Student: What is the target, and where does the binder sit?

Tutor: It is a MerR-like DNA binding protein from Burkholderiales, possibly just one domain of it. The binder, a nanobody, covers a site made of helices, strands and loops.

Student: Here is the target: MTTQHNTVNQDTPDRVLYRNDLSEELRVGSECIRRWMRAGKLPPPDVYVSRKTIGWRLSTLRAAGINLV

And the starting nanobody: QVQLVESGGGLVQAGGSLTLSCVASGRTFSTYNMGWFRQAPGKEREFVAAIVSENGRTNYADSVKGRFTISRDDAKNTVYLQMNSLKPEETAVYYCAAYRVDDDDDDGGFEMYWGQGTQVTVSS

Modelled complex:
Amino acid sequence: MTTQHNTVNQDTPDRVLYRNDLSEELRVGSECIRRWMRAGKLPPPDVYVSRKTIGWRLSTLRAAGINLV
Amino acid sequence: QVQLVESGGGLVQAGGSLTLSCVASGRTFSTYNMGWFRQAPGKEREFVAAIVSENGRTNYADSVKGRFTISRDDAKNTVYLQMNSLKPEETAVYYCAAYRVDDDDDDGGFEMYWGQGTQVTVSS
């Protein structure tokens, strides 16, 4: 019996960056991400998993001029 | 704790203008950042505009810059979206959002509230 990965059958062009992902991509600490959220330097986080687990869709960041790959 | 009700949607001709309003019920509206998103049929919800409470800074999607203006009136607990030079592809349900990062020590959390949406239809 071959073991198979569960493959999500969907296009995934719109990956999600959680706060830690964004911190790594922008090379800033987590406090800087929080300050940028409060100061309006980031668009609204539009991915909500829980009170402590939030993120942005890549398309949201790109729409706001934050061009990540 | 925060409820959002959008209004002002409707049918408008291409090139026309429309103003959306979003009234928040609740105290401390002035401590919430506000935003607008939209969702066209068969598409994912997309960011349109945001205005933060701290300094009033605005942030716009590149596709609407120069045509849309977000503003807020804290005395009325209301955020507005002025939409000018509307295009048919901007036909969508427009959603108001309110969000805040809780800065309490050791319990930093996130609040996010969404309205039910208002339909905007731009005819060609």
């Amino acid at each position: 019996m071959t073991t198979q990965h569960n493959t999500v059958n969907q296009d995934t062009p719109d990956r999600v960056l959680y706060r830690n992902d964004l911190s790594e991509e922008l090379r800033v600490g987590s406090e800087c991400i929080r300050r940028w959220m409060r100061a309006g330097k980031l668009p609204p986080p539009d991915v909500y998993v829980s009170r402590k687990t939030i993120g942005w869709r890549l398309s949201t960041l790109r729409a706001a001029g934050i061009n990540l790959v | 704790q925060v409820q959002l009700v959008e209004s002002g949607g409707g049918l408008v001709q291409a090139g026309g203008s429309l103003t959306l309003s979003c009234v928040a019920s609740g105290r401390t509206f002035s401590t919430y950042n506000m935003g607008w998103f939209r969702q066209a049929p068969g598409k994912e919800r997309e960011f349109v505009a945001a205005i933060v409470s701290e300094n009033g800074r605005t942030n716009y999607a590149d596709s609407v810059k120069g045509r849309f203006t977000i503003s807020r009136d804290d005395a009325k607990n209301t955020v507005y979206l002025q939409m000018n030079s509307l295009k048919p592809e901007e036909t969508a349900v427009y959603y108001c959002a309110a969000y805040r990062v809780d800065d309490d020590d050791d319990d930093g959390g996130f609040e996010m509230y969404w309205g039910q949406g208002t339909q905007v239809t731009v005819s060609s």

Tutor: Numbering runs sequentially along each chain, without an antibody scheme. All structures and binding changes here are computed predictions, not observations. Each trial makes swaps in the parent sequence, the best binder so far, and is compared with it.

Student: Does Tyr99→Lys/Asp102→Leu/Phe110→Tyr weaken or strengthen the grip?

Tutor: It is predicted to weaken it greatly, and no reliable pose emerges. In the parent's CDR3, Tyr99 rests on target Pro44 and Pro45, Phe110 nestles among target Met37, Pro45, Tyr48 and Ile54, and Asp102 grazes target Arg51. A charged lysine plausibly suits the prolines poorly, but the swaps cannot be judged separately.

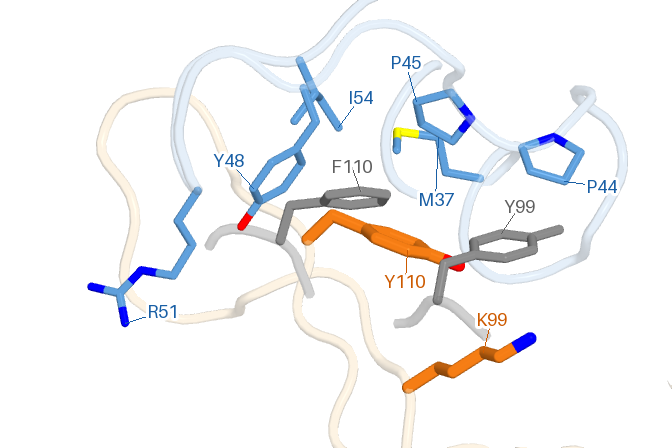
Phe110→Tyr and Tyr99→Lys near target Pro44, Pro45 and Tyr48, with old side chains gray, new ones orange and target residues blue. Throughout, dashed lines are the polar contacts of just the one model drawn; the text follows the consensus of the predictions, so the two can differ.

Student: Is Arg57→His/Tyr99→Met/Gly108→Ser a gain in affinity?

Tutor: No, predicted affinity falls. In CDR2, His57 gives up arginine's contact with target Lys41. Ser108 trades a backbone hydrogen bond to target Lys52 for bonds to target Arg19 and Arg34. Met99 only brushes target Pro44, suggesting that a flexible chain covers the prolines less well than a ring.

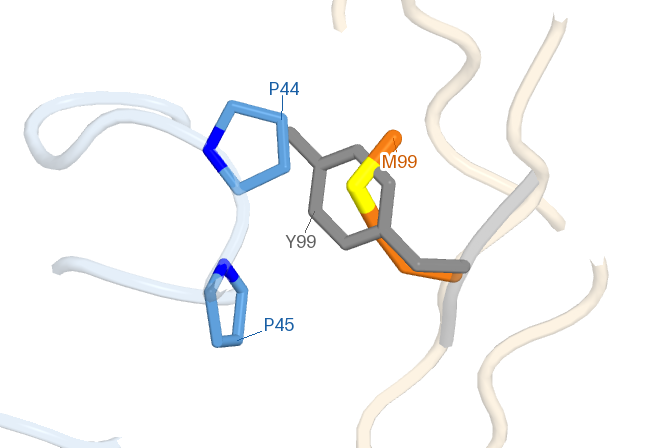
Tyr99→Met beside target Pro44 and Pro45.

Student: How would Val52→Gly/Asn59→Phe/Asp107→Asn fare?

Tutor: Likely worse than the parent. In CDR2, Val52 lies against target Ala39 and Gly40, a contact glycine loses. Phe59 spreads over target Gly40, Lys41, Leu42 and Ala64 but cannot make asparagine's hydrogen bond to the Gly40 backbone. Asn107 exchanges a backbone bond to target Arg51 for contact with target Lys52. The added packing apparently fails to repay these losses.

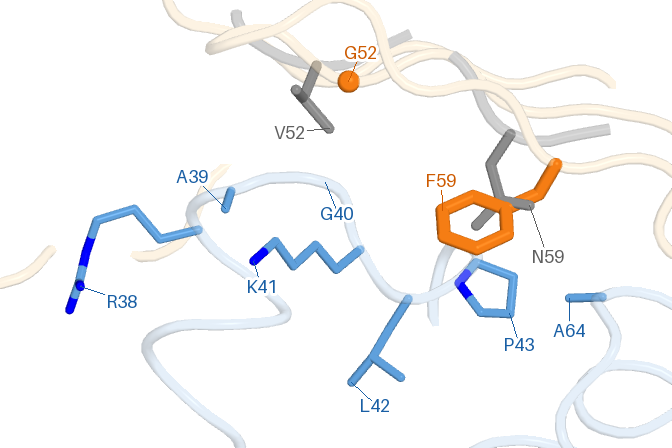
Asn59→Phe and Val52→Gly around target Ala39, Gly40 and Leu42.

Student: Does Tyr99→Phe/Asp102→Glu/Phe110→Asp bring stronger binding?

Tutor: No, modelled binding weakens. Phe99 shifts off target Pro44 toward Met37 and Ile54, and Glu102 makes a backbone bond to target Arg38. Asp110 gains a salt bridge with target Arg19 but abandons target Met37, Pro45 and Tyr48. Losing that nonpolar packing may outweigh the new charge pair.

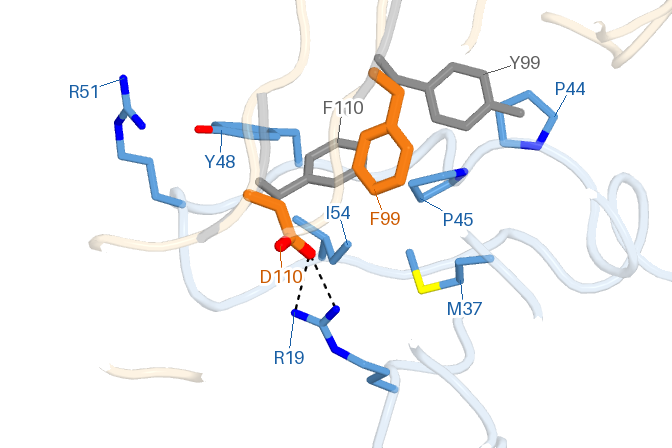
Phe110→Asp and Tyr99→Phe with target Arg19, Met37, Pro45 and Ile54.

Student: Rate Glu54→Phe/Tyr99→Phe/Asp107→Leu: helps, hurts or neutral?

Tutor: It hurts the prediction badly. Phe54, in CDR2, leans on target Arg38, which glutamate only skimmed. Phe99 keeps target Pro45 but loses Pro44, and Leu107 drops the backbone bond to target Arg51. Removing acids near a positively charged surface may add to the cost.

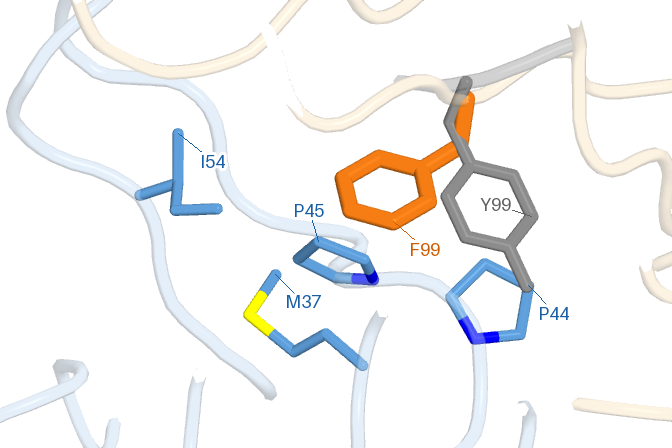
Tyr99→Phe near target Pro44 and Pro45.

Student: What does Val52→Leu/Tyr99→Phe/Phe110→Asp do to the grip?

Tutor: The predicted grip is far weaker, with no trustworthy pose. The latter two swaps already appeared in a losing design. Leucine might also crowd target Ala39 and Gly40, where valine fits, though that is conjecture.

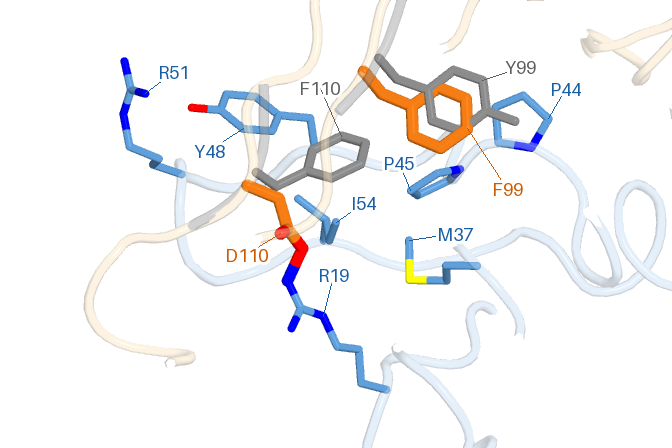
Phe110→Asp and Tyr99→Phe near target Pro44, Pro45 and Tyr48.

Student: Does affinity improve with Ala50→Val/Val52→Pro/Asn59→His?

Tutor: No, computed affinity drops sharply. In CDR2, Val50 still touches target Pro44, and His59 preserves the bond to target Gly40. Pro52 keeps Gly40 but loses target Ala39, while binder Phe110 loses its backbone pairing with target Arg51. These modest changes do not fully explain so large a drop.

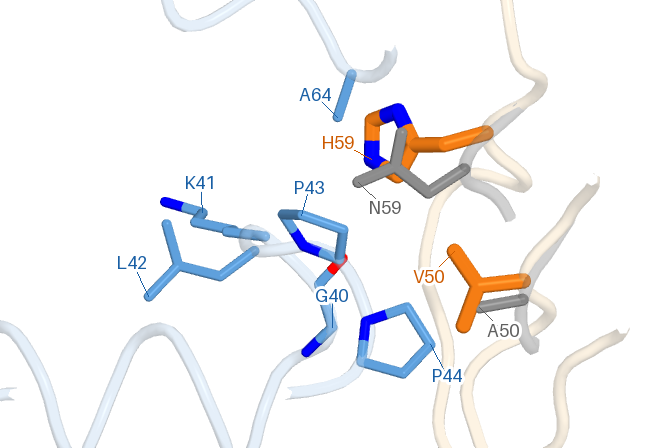
Asn59→His and Ala50→Val beside target Gly40 and Pro44.

Student: Were the binder to carry Glu54→Leu/Arg57→Ile/Phe110→Leu, how would it do?

Tutor: Likely far worse. Leu54 makes no lasting contact, and Ile57 leaves target Lys41 to graze Ala39. Leu110 retains most of phenylalanine's partners but misses target Met37. Binder Val52 also lifts away, and binder Asp103 loses its salt bridge with target Arg34, so the damage seems spread out.

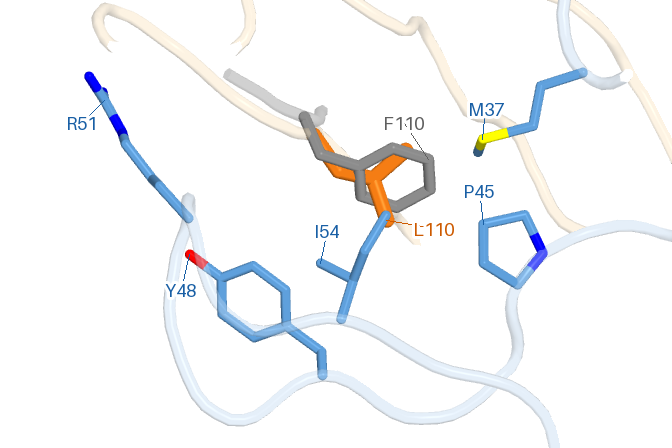
Phe110→Leu among target Met37, Pro45, Tyr48 and Ile54.

Student: Is binding stronger with Arg57→Ser/Asp102→Glu/Gly109→Pro?

Tutor: Yes, stronger binding is predicted, and this becomes the parent sequence. Ser57 removes a positive charge beside target Lys41, although earlier designs lacking that arginine lost. The longer Glu102 reaches a salt bridge with target Arg19. Pro109 presses against target Arg51, which glycine hardly met, and may stiffen CDR3. The bridge to target Arg34 passes from binder Asp103 to Asp104. No single swap can claim the gain.

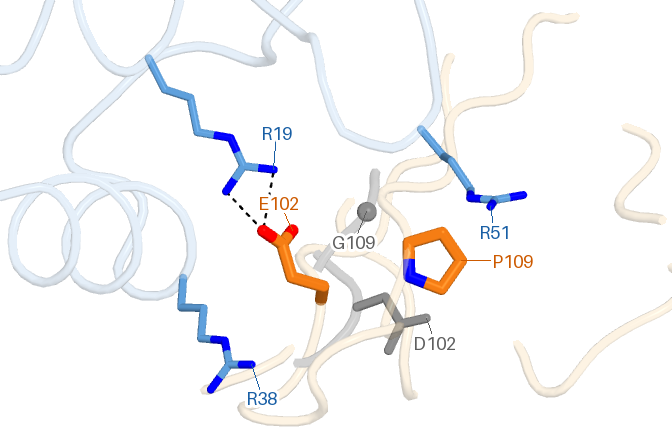
Asp102→Glu and Gly109→Pro with target Arg19 and Arg51.

Student: Does Val52→Ile/Tyr99→Phe/Glu102→Asp help, hurt or neither?

Tutor: It is predicted to hurt greatly. Ile52 holds target Gly40 but not Ala39, and Phe99 keeps both prolines. The shorter Asp102 loses the bridge to target Arg19. Binder Asp104 also parts from target Arg34, and binder Met112 from target Pro45, hinting that conservative swaps can unsettle CDR3.

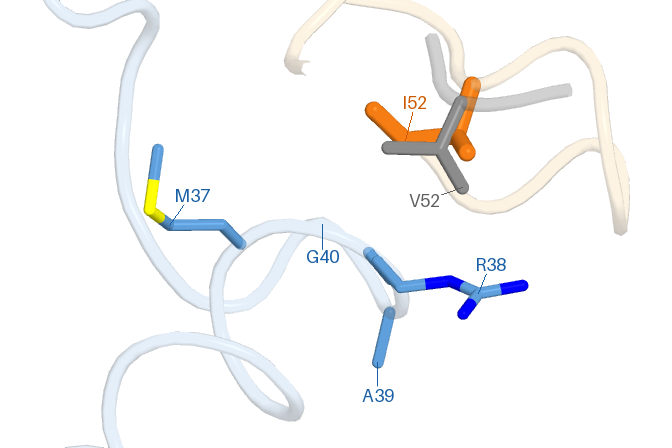
Val52→Ile beside target Ala39 and Gly40.

Student: Is the grip weaker or stronger with Ser57→Tyr/Val101→Phe/Glu102→Gly?

Tutor: Neither, the modelled grip is essentially unchanged, and the parent stays. Tyr57 lies over target Gly40 and Lys41 as binder Val52 loses contact. Phe101 keeps valine's partners, target Met37 and Arg38, and exchanges Arg34 for Pro45. Gly102 trades the bridge to target Arg19 for a backbone bond to Arg38. Gains and losses may cancel.

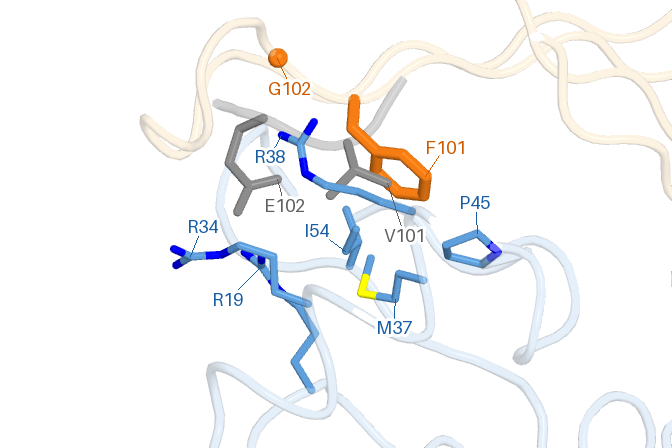
Val101→Phe and Glu102→Gly near target Arg19, Met37, Arg38 and Pro45.

Student: Is Ser57→Pro/Asp103→Tyr/Phe110→Pro an affinity gain?

Tutor: No, expected affinity declines. Pro57 settles against target Ala39, while Tyr103 replaces the salt bridge to target Arg38 with packing alone. Pro110 keeps target Tyr48 and Ile54 but loses Pro45 and the backbone pairing with Arg51. Proline has no amide hydrogen to donate, which could explain that broken pairing.

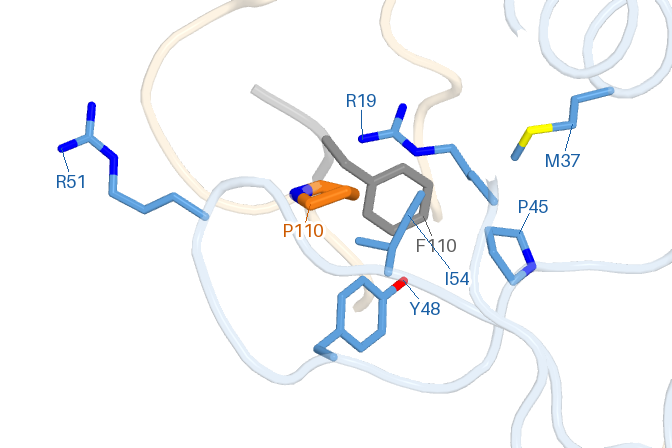
Phe110→Pro near target Pro45, Tyr48, Arg51 and Ile54.

Student: How would Val52→Ile/Glu102→Asp/Met112→Asp compare with the parent?

Tutor: Likely far worse, and the binder cannot be placed with confidence. The first two swaps featured in an earlier large loss. In CDR3, Met112 normally touches target Pro45, a nonpolar ring that aspartate probably complements poorly.

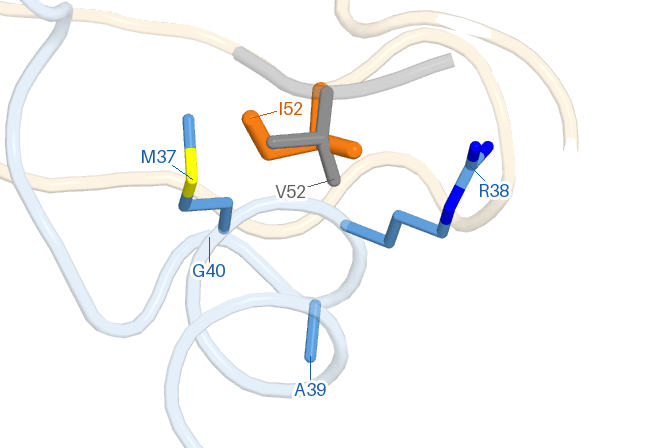
Val52→Ile next to target Ala39 and Gly40.

Student: Does Tyr99→Asp/Val101→Ala/Asp106→Ile strengthen binding?

Tutor: No, predicted binding is much weaker, without a dependable pose. Asp106 has no stable partner in the parent. Suspicion therefore falls on putting a charge by target Pro44 and Pro45, and on shrinking the side chain that covers target Met37 and Arg38.

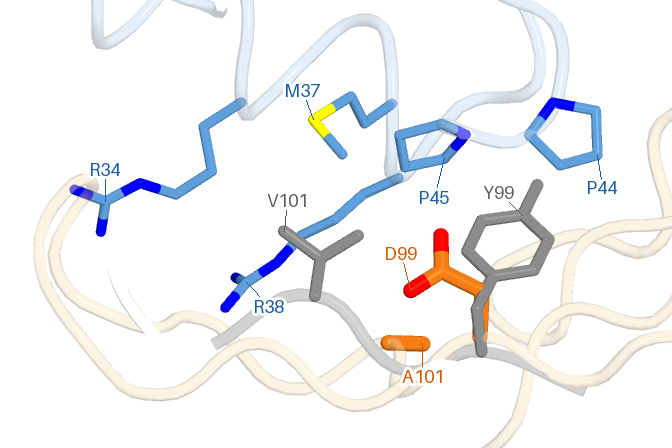
Val101→Ala and Tyr99→Asp, overlaid on the parent's pose, with target Met37, Arg38, Pro44 and Pro45.

Student: How do you rate Val52→Tyr/Asn59→His/Asp103→Ser?

Tutor: It hurts modelled binding severely. Tyr52 leaves target Ala39 but bonds to the target Leu42 backbone, and His59 keeps the bond to target Gly40. Ser103 forfeits the bridge to target Arg38, and binder Asp104 loses target Arg34. Binder framework residues Arg45 and Ala61 also lose contacts, so the bulkier CDR2 may shift the whole nanobody.

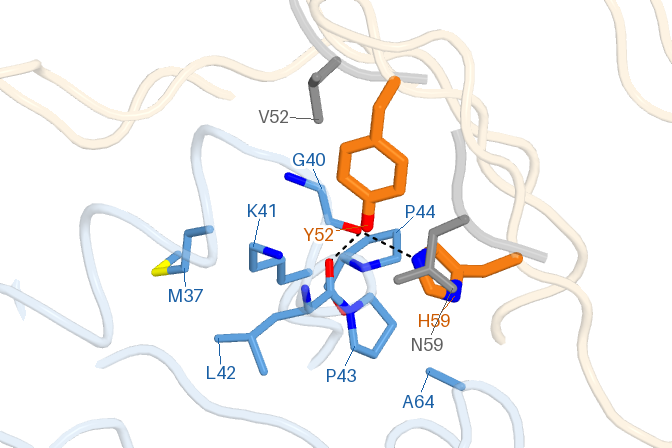
Val52→Tyr and Asn59→His around target Gly40, Leu42 and Ala64.

Student: Does Asn59→Asp/Val101→Thr/Pro109→Leu loosen or tighten the grip?

Tutor: It loosens the predicted grip greatly. Asp59 loses the bond to target Gly40, perhaps because aspartate cannot donate to a backbone carbonyl. The more polar Thr101 only skims target Met37. Leu109 touches target Arg51 and Lys52, but the binder's bridges to target Arg19 and Arg34 disappear.

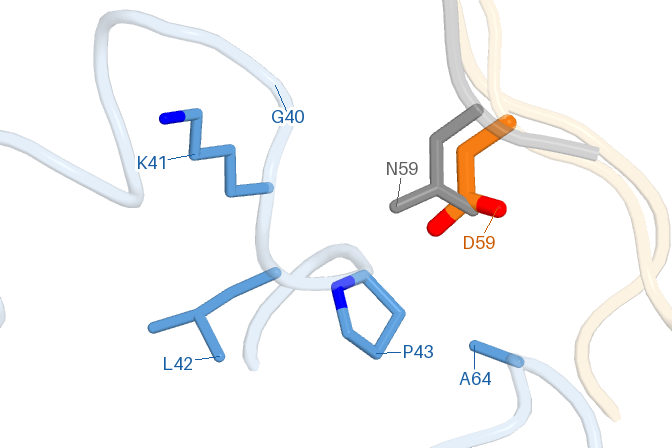
Asn59→Asp near target Gly40, Leu42 and Pro43.

Student: Does Val101→Leu/Glu102→Ile/Phe110→Tyr raise affinity?

Tutor: Yes, computed affinity improves, and these swaps are kept. Leu101 covers target Met37 and Arg38. Tyr110 preserves the ring's packing and the backbone pairing with target Arg51, adding contact with target Met37 and a hydrogen bond to the target Pro45 backbone. Ile102 surrenders the bridge to target Arg19, so that pair seems dispensable, and binder Asp104 takes over the bridge to target Arg38. Tyr110 also appeared in the first trial's large loss, so its companions evidently matter.

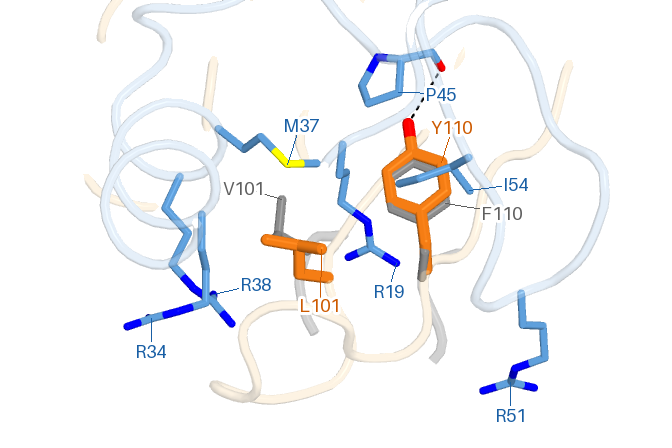
Phe110→Tyr and Val101→Leu with target Met37, Arg38, Pro45 and Arg51.

Student: Which design is best overall?

Tutor: That last one, predicted to bind far better than the start, with a confidently modelled interface. It carries Arg57→Ser/Val101→Leu/Asp102→Ile/Gly109→Pro/Phe110→Tyr: QVQLVESGGGLVQAGGSLTLSCVASGRTFSTYNMGWFRQAPGKEREFVAAIVSENGSTNYADSVKGRFTISRDDAKNTVYLQMNSLKPEETAVYYCAAYRLIDDDDDGPYEMYWGQGTQVTVSS

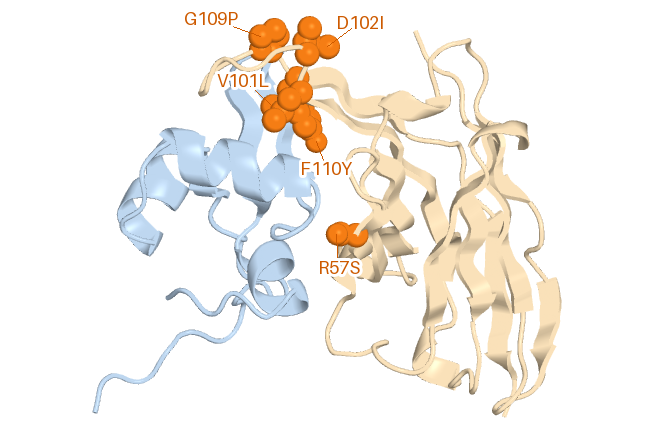
The final complex, with the target pale blue, the binder pale orange and side chains that differ from the start as orange spheres.

Student: What does this target want from a binder?

Tutor: The predictions favor nonpolar cover for target Pro44 and Pro45, supplied by binder framework residues Phe37 and Phe47 together with Ala50, Tyr99 and Met112. They favor an aromatic ring at binder position 110, paired by its backbone with target Arg51, Pro109 beside it, and a hydrophobic side chain at 101 over target Met37.

Around target Gly40, they favor the binder's compact Val52 and hydrogen-bonding Asn59. Acidic CDR3 residues suit the target's arginines: in the best design, Asp104 pairs with target Arg38 and Asp106 with target Arg34. Binder positions 57 and 102 appear more permissive.

The predictions argue against charges at binder positions 99, 110 and 112, shrinking 101 or making it polar, and removing Asp103. Every design that replaced Val52, Asn59 or Tyr99 also fared worse, though always with other swaps alongside.